Editing a minibinder against ribosomal protein bS6

Our target is the small ribosomal subunit protein bS6.

Target sequence: MERRSNGMNKYESIFIINPELGEEKRKEVIDKIKAVITSSGGNLLGLDEWGVRRLAYPVKGCEEGYYCFLNLEAIPAVIESLERNYRTIEEIIKYLSVRIEERKPKPKKIKPKRYRPRIKQEYGNRRYESRRYERR

Starting binder sequence: GEVEVETSDGVKVRASKEKNTVWIQLAGKPEEEGKLFDLAFIRLQLKKLEQDPNLSKEARALIRALREAFRRLQ

Every structure and every change in binding described here is a computed prediction, and none is a laboratory measurement.

We begin with the binder mutant S16D+I42E+Q45E, which is predicted to destabilize the complex greatly. In the starting binder, Q45 on the first helix rests against target L96, while S16 and I42 make no lasting contact. The mutant cannot be placed reliably on the target. Added negative charge near a hydrophobic surface may be the trouble, though the edits are not tested separately. The starting design remains the running best.

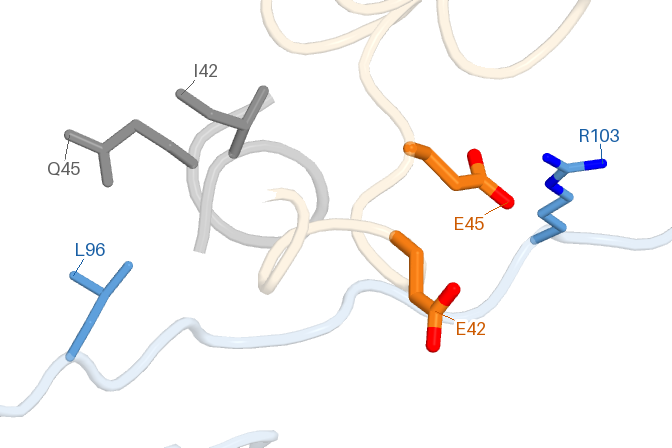
Q45E+I42E overlaid on the earlier pose near target L96 and R103, with old side chains in gray, new ones in orange and target residues in blue. Each close-up shows one of several predicted models, with close polar atoms joined by dashes; the text follows the consensus of the predictions, so the two can differ.

Next comes T21A+L36I+A59E, and the modelled interface improves greatly. The binder shifts, and A21 on its third strand settles against target A56, where threonine had no regular partner. On the fourth strand, I36 also meets A56, which leucine only grazed. Position 59 stays out of the interface. A closer nonpolar fit around A56 is a plausible explanation, and all three edits go forward.

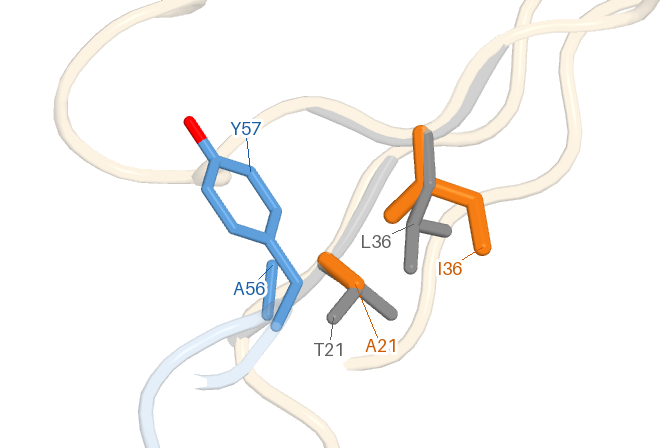
L36I+T21A beside target A56 and Y57, with the old binder overlaid on the new pose.

On that background, S16D+I42M+Q45R is predicted to stabilize the complex. R45 lies against target L96 as glutamine did, and positions 16 and 42 still have no consistent partner. Arginine's long aliphatic stem may suit leucine, but the pose also moves, and the contacts do not really explain the gain. This becomes the running best. Since it contains S16D, suspicion for the first mutant's loss falls more on its glutamates.

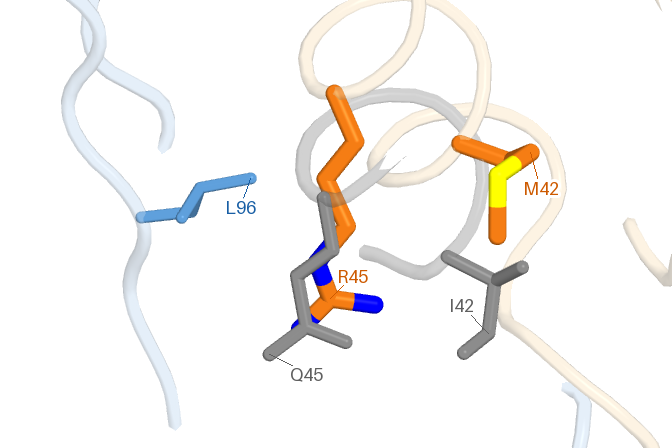
Q45R+I42M shown with target L96.

With I36R+F41H+P53L, the modelled interface deteriorates sharply. In the running best, F41 sits among target I14, I16, K94, Y95 and L96, while binder I36 touches target A56 and binder P53 touches target K108. The mutant has no dependable pose. Histidine is smaller and more polar than phenylalanine, so it probably covers that largely nonpolar patch poorly, although the other edits could contribute. We keep none of them.

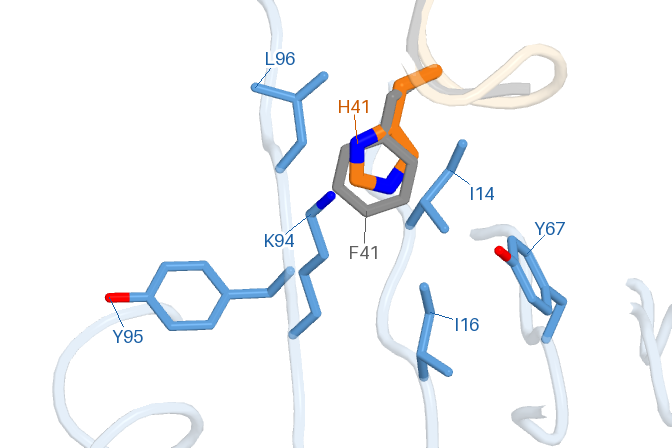
F41H among target I14, I16, Y67, K94, Y95 and L96.

Now take D38T+F41Y+L44I+P53I. It is predicted to destabilize the complex severely, and is set aside. Before the edits, binder D38 hydrogen-bonds to target Y67, and binder L44 lies across target E12, I14, L96 and V98. Afterwards the placement is too uncertain to read contacts from. Threonine could lose that hydrogen bond, tyrosine brings a hydroxyl to a greasy site, and isoleucine branches closer to the backbone than leucine. Any of these might matter.

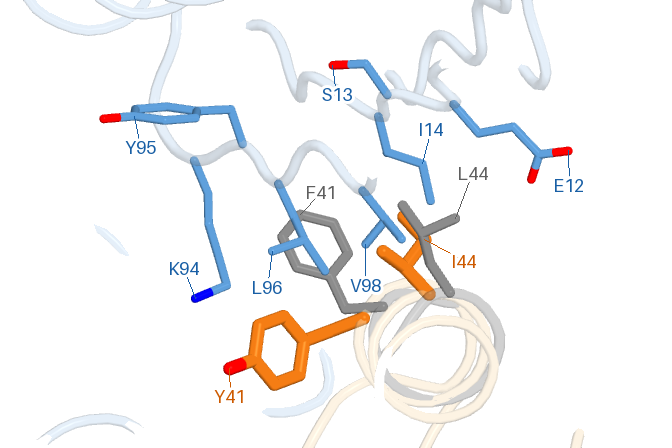
F41Y+L44I on the earlier pose, near target E12, I14, K94, Y95, L96 and V98.

For E18W+F41H+Q51M, the modelled interface deteriorates greatly, leaving the running best unchanged. Binder E18 only brushes target R54, but binder Q51 hydrogen-bonds to the backbone of target R99 and E101, a job for which methionine lacks the amide. No clear binding arrangement emerges. F41H has now appeared in two heavy losses with different companions, which points toward it without isolating it.

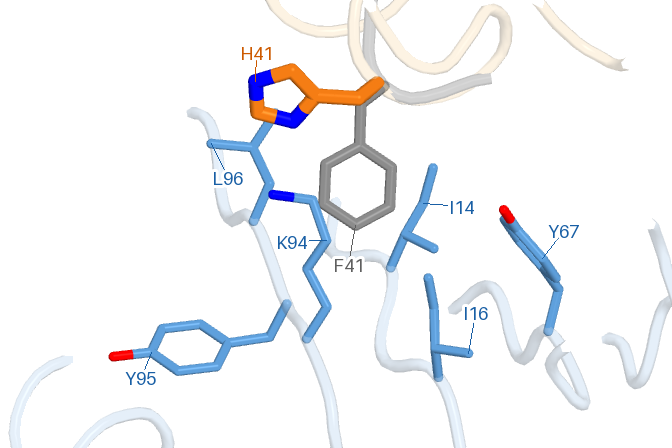
F41H on the earlier pose, surrounded by target I14, I16, Y67, K94, Y95 and L96.

The mutant A21V+L44H+S56Y+R60M is predicted to destabilize the complex strongly. Binder S56 and R60 have no regular target partners, so attention goes to A21, against target A56, and to L44, on the target's strands. Valine may crowd the first site, and histidine may be too polar or the wrong shape for the second. Without a trustworthy pose we cannot tell, and the mutant is dropped.

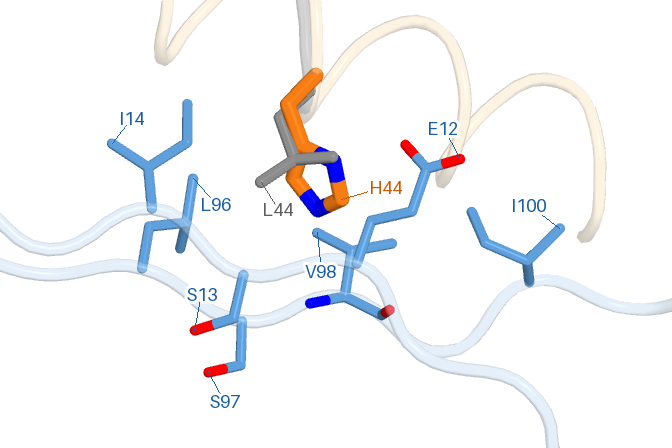
L44H on the earlier pose, near target E12, I14, L96, V98 and I100.

What about L44F+R45M+E59I? The modelled interface deteriorates by a wide margin. Binder L44 and R45 both lean on target L96, while E59 lies outside the interface, and the mutant finds no convincing position. Phenylalanine is hydrophobic like leucine, so position 44 may care about shape as well as greasiness, though losing the arginine could also be costly. We stay with the running best.

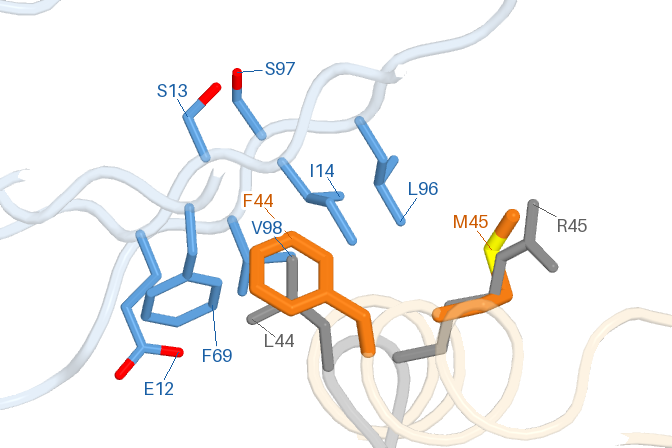
L44F+R45M beside target E12, I14, F69, L96 and V98.

We turn to D38L+F41L+Q51K, which is predicted to destabilize the complex greatly. Leucine at 38 cannot supply the side-chain hydrogen bond to target Y67. Leucine at 41 offers less surface than the ring it replaces, and lysine at 51 removes the amide that reaches the target backbone. The resulting pose is unreliable, and with several interactions disturbed together, no single edit takes the blame. All are discarded.

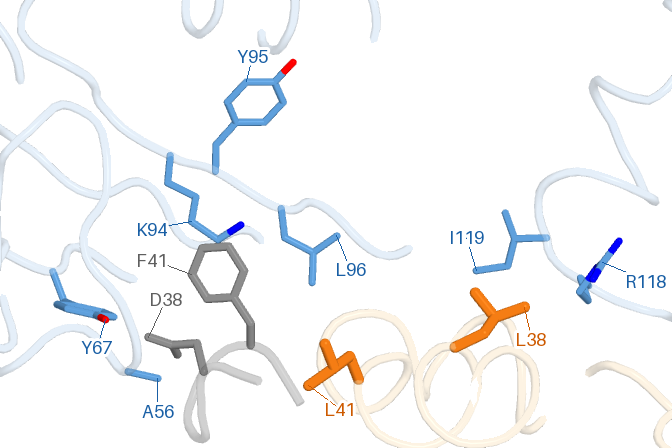
F41L+D38L on the earlier pose, with target A56, Y67, K94, Y95 and L96.

Under K19F+F41G+R45F, the modelled interface deteriorates steeply. Binder K19 only skims target R54, L55 and A56, whereas F41 is well surrounded. Glycine removes that side chain altogether and tends to loosen a helix. A new ring at 45, the position next to target L96, apparently does not compensate, since the binder can no longer be placed with confidence. Nothing carries forward.

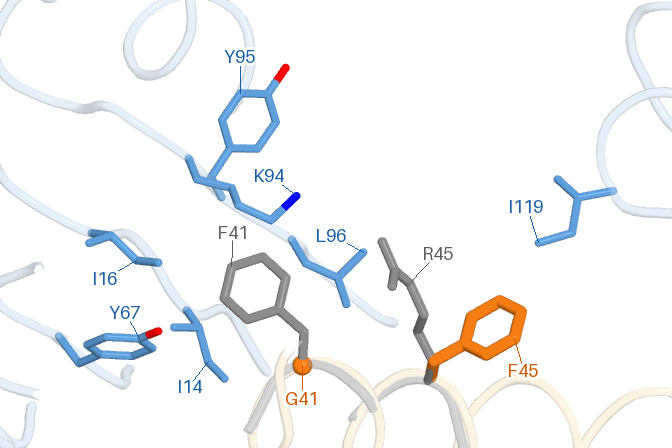
F41G+R45F on the earlier pose, near target I14, I16, Y67, Y95 and L96.

The combination I36Y+F41Q+L55S+E59W is predicted to destabilize the complex heavily, and we leave it behind. Of the residues replaced, only I36 and F41 touch the target consistently, and the mutant's own contacts are uncertain. Tyrosine may be too bulky beside target A56, and flexible, polar glutamine is probably a poor substitute for a ring against target I14, I16 and L96.

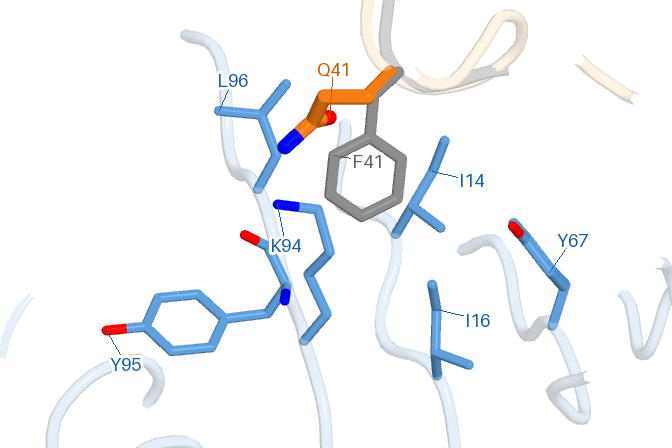
F41Q on the earlier pose, among target I14, I16, Y67, K94, Y95 and L96.

With S8K+K19R+F37Y+E68R, the modelled interface improves. Positions 8 and 68 make no lasting contact before or after, and Y37 grazes target A56 and Y57 just as phenylalanine did. R19 comes close to target R54, a pairing of like charges that would ordinarily be unfavorable. These contacts do not explain the gain. The binder does shift, however, bringing its F41 against target Y67, which may help. All four edits join the running best.

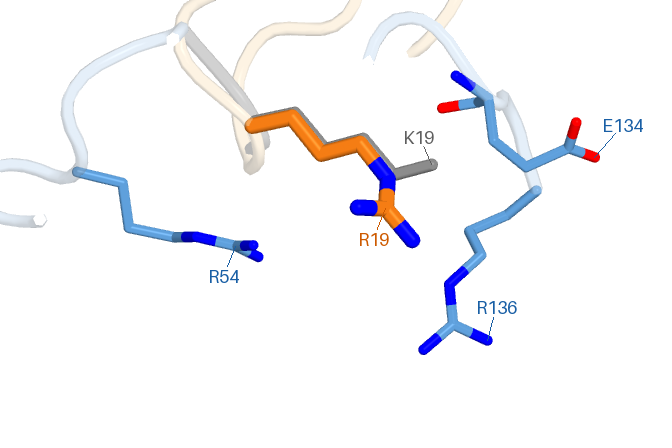
K19R near target R54, E134 and R136, with the old binder overlaid on the new pose.

From there, R19D+F41W+E50D is predicted to destabilize the complex greatly. Aspartate at 19 might be expected to relieve the repulsion with target R54, and binder E50 has no regular partner, yet no reliable pose results. The likeliest reading is that tryptophan's larger ring system fits badly where phenylalanine sits. The running best stands.

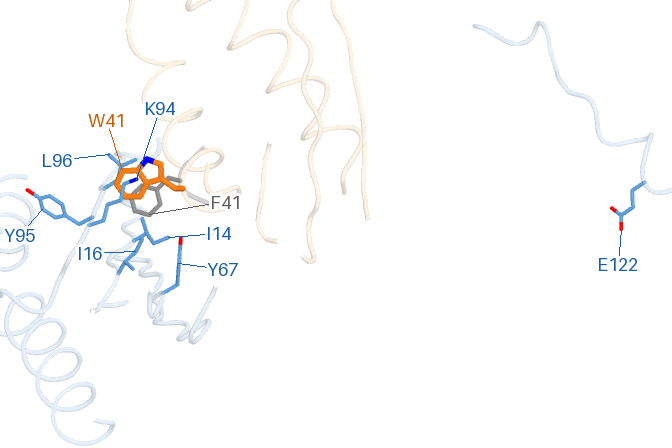
F41W with target I14, I16, Y67, K94, Y95 and L96.

Next is F41V+L49I+E50D, for which the modelled interface deteriorates sharply. Here we can inspect a shifted pose. V41 still reaches target K94 and L96, but gives up the ring's contacts with target I14, I16, Y67 and Y95. Binder Q51 also loses touch with target I100. Positions 49 and 50 stay out of contact, so the loss plausibly comes from valine being too small to span the patch. We do not keep it.

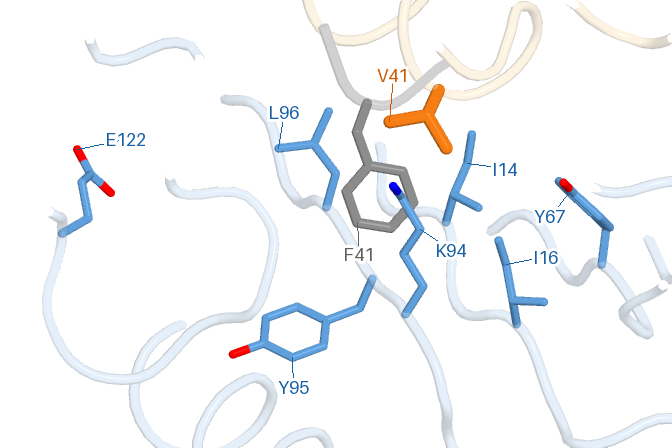
F41V beside target I14, I16, Y67, K94, Y95 and L96.

The mutant I36F+F41Y+N54I is predicted to destabilize the complex severely. In the running best, I36 now only brushes target A56 and Y57, and binder N54 has no steady partner, leaving F41 as the main contact being altered. The mutant's placement is uncertain. Both mutants carrying F41Y fare badly, suggesting that even an added hydroxyl is unwelcome, though bulk at 36 may contribute here. These edits are dropped.

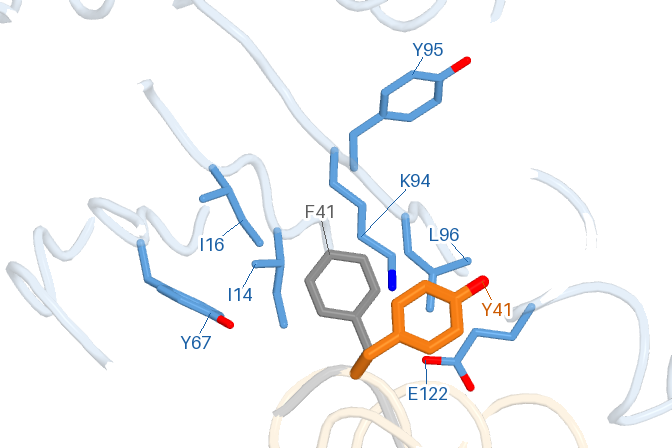
F41Y on the earlier pose, near target I14, I16, Y67, K94, Y95 and L96.

With R14H+R19Q+L44F, the modelled interface deteriorates greatly. Binder H14 gains a contact with target Y128, and Q19 removes the like-charge pairing with target R54. F44 keeps leucine's partners and adds target S13 and F69. But the binder shifts, and although its K47 picks up target V98, its A21, R45 and Q51 part from target A56, L96 and I100, respectively. The larger ring may lever the binder out of its seat, so that local gains cost contacts elsewhere. This mutant is also set aside.

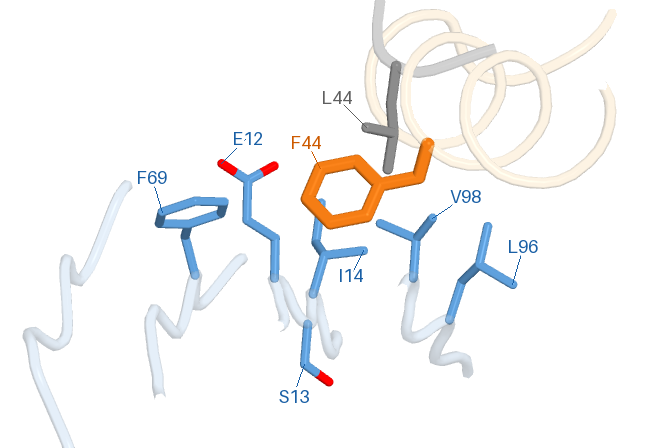
L44F among target E12, S13, I14, F69, L96 and V98.

The best design overall therefore combines T21A+L36I+A59E, S16D+I42M+Q45R and S8K+K19R+F37Y+E68R. Its interface is confidently modelled and is predicted to be far better than the starting one.

Final binder sequence: GEVEVETKDGVKVRADKERNAVWIQLAGKPEEEGKIYDLAFMRLRLKKLEQDPNLSKEERALIRALRRAFRRLQ

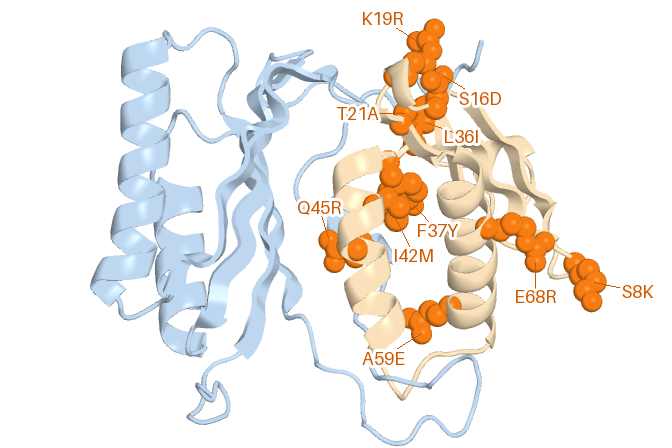
The whole final complex, with the target in pale blue, the binder in pale orange and side chains that differ from the start as orange spheres.

So what does bS6 want from a binder? The predictions favor a helix that lays well-fitted hydrophobic side chains across the target's strands. Phenylalanine at binder position 41 covers target I14, I16, Y67, K94, Y95 and L96, and leucine at 44 covers target E12, I14, L96 and V98. Every mutant that changes either fares far worse, although each also carries other edits.

Around that center, the favored design keeps polar partners. Binder D38 and N20 hydrogen-bond to target Y67, with N20 also reaching the backbone of target R54. Binder K47 forms a salt bridge with target E12, and the amide of binder Q51 bonds to the backbone of target R99 and E101. The long side chains of binder R45 and K48 rest on target L96 and V98. Near target A56, the predictions favor a small alanine at binder position 21, introduced together with isoleucine at 36.

They argue against smaller, larger or more polar replacements at 41, against rings at 44 and, more tentatively, against glutamates at 42 and 45. The predicted gains all come from edits around the edge of the interface or away from it, with its hydrophobic center left intact.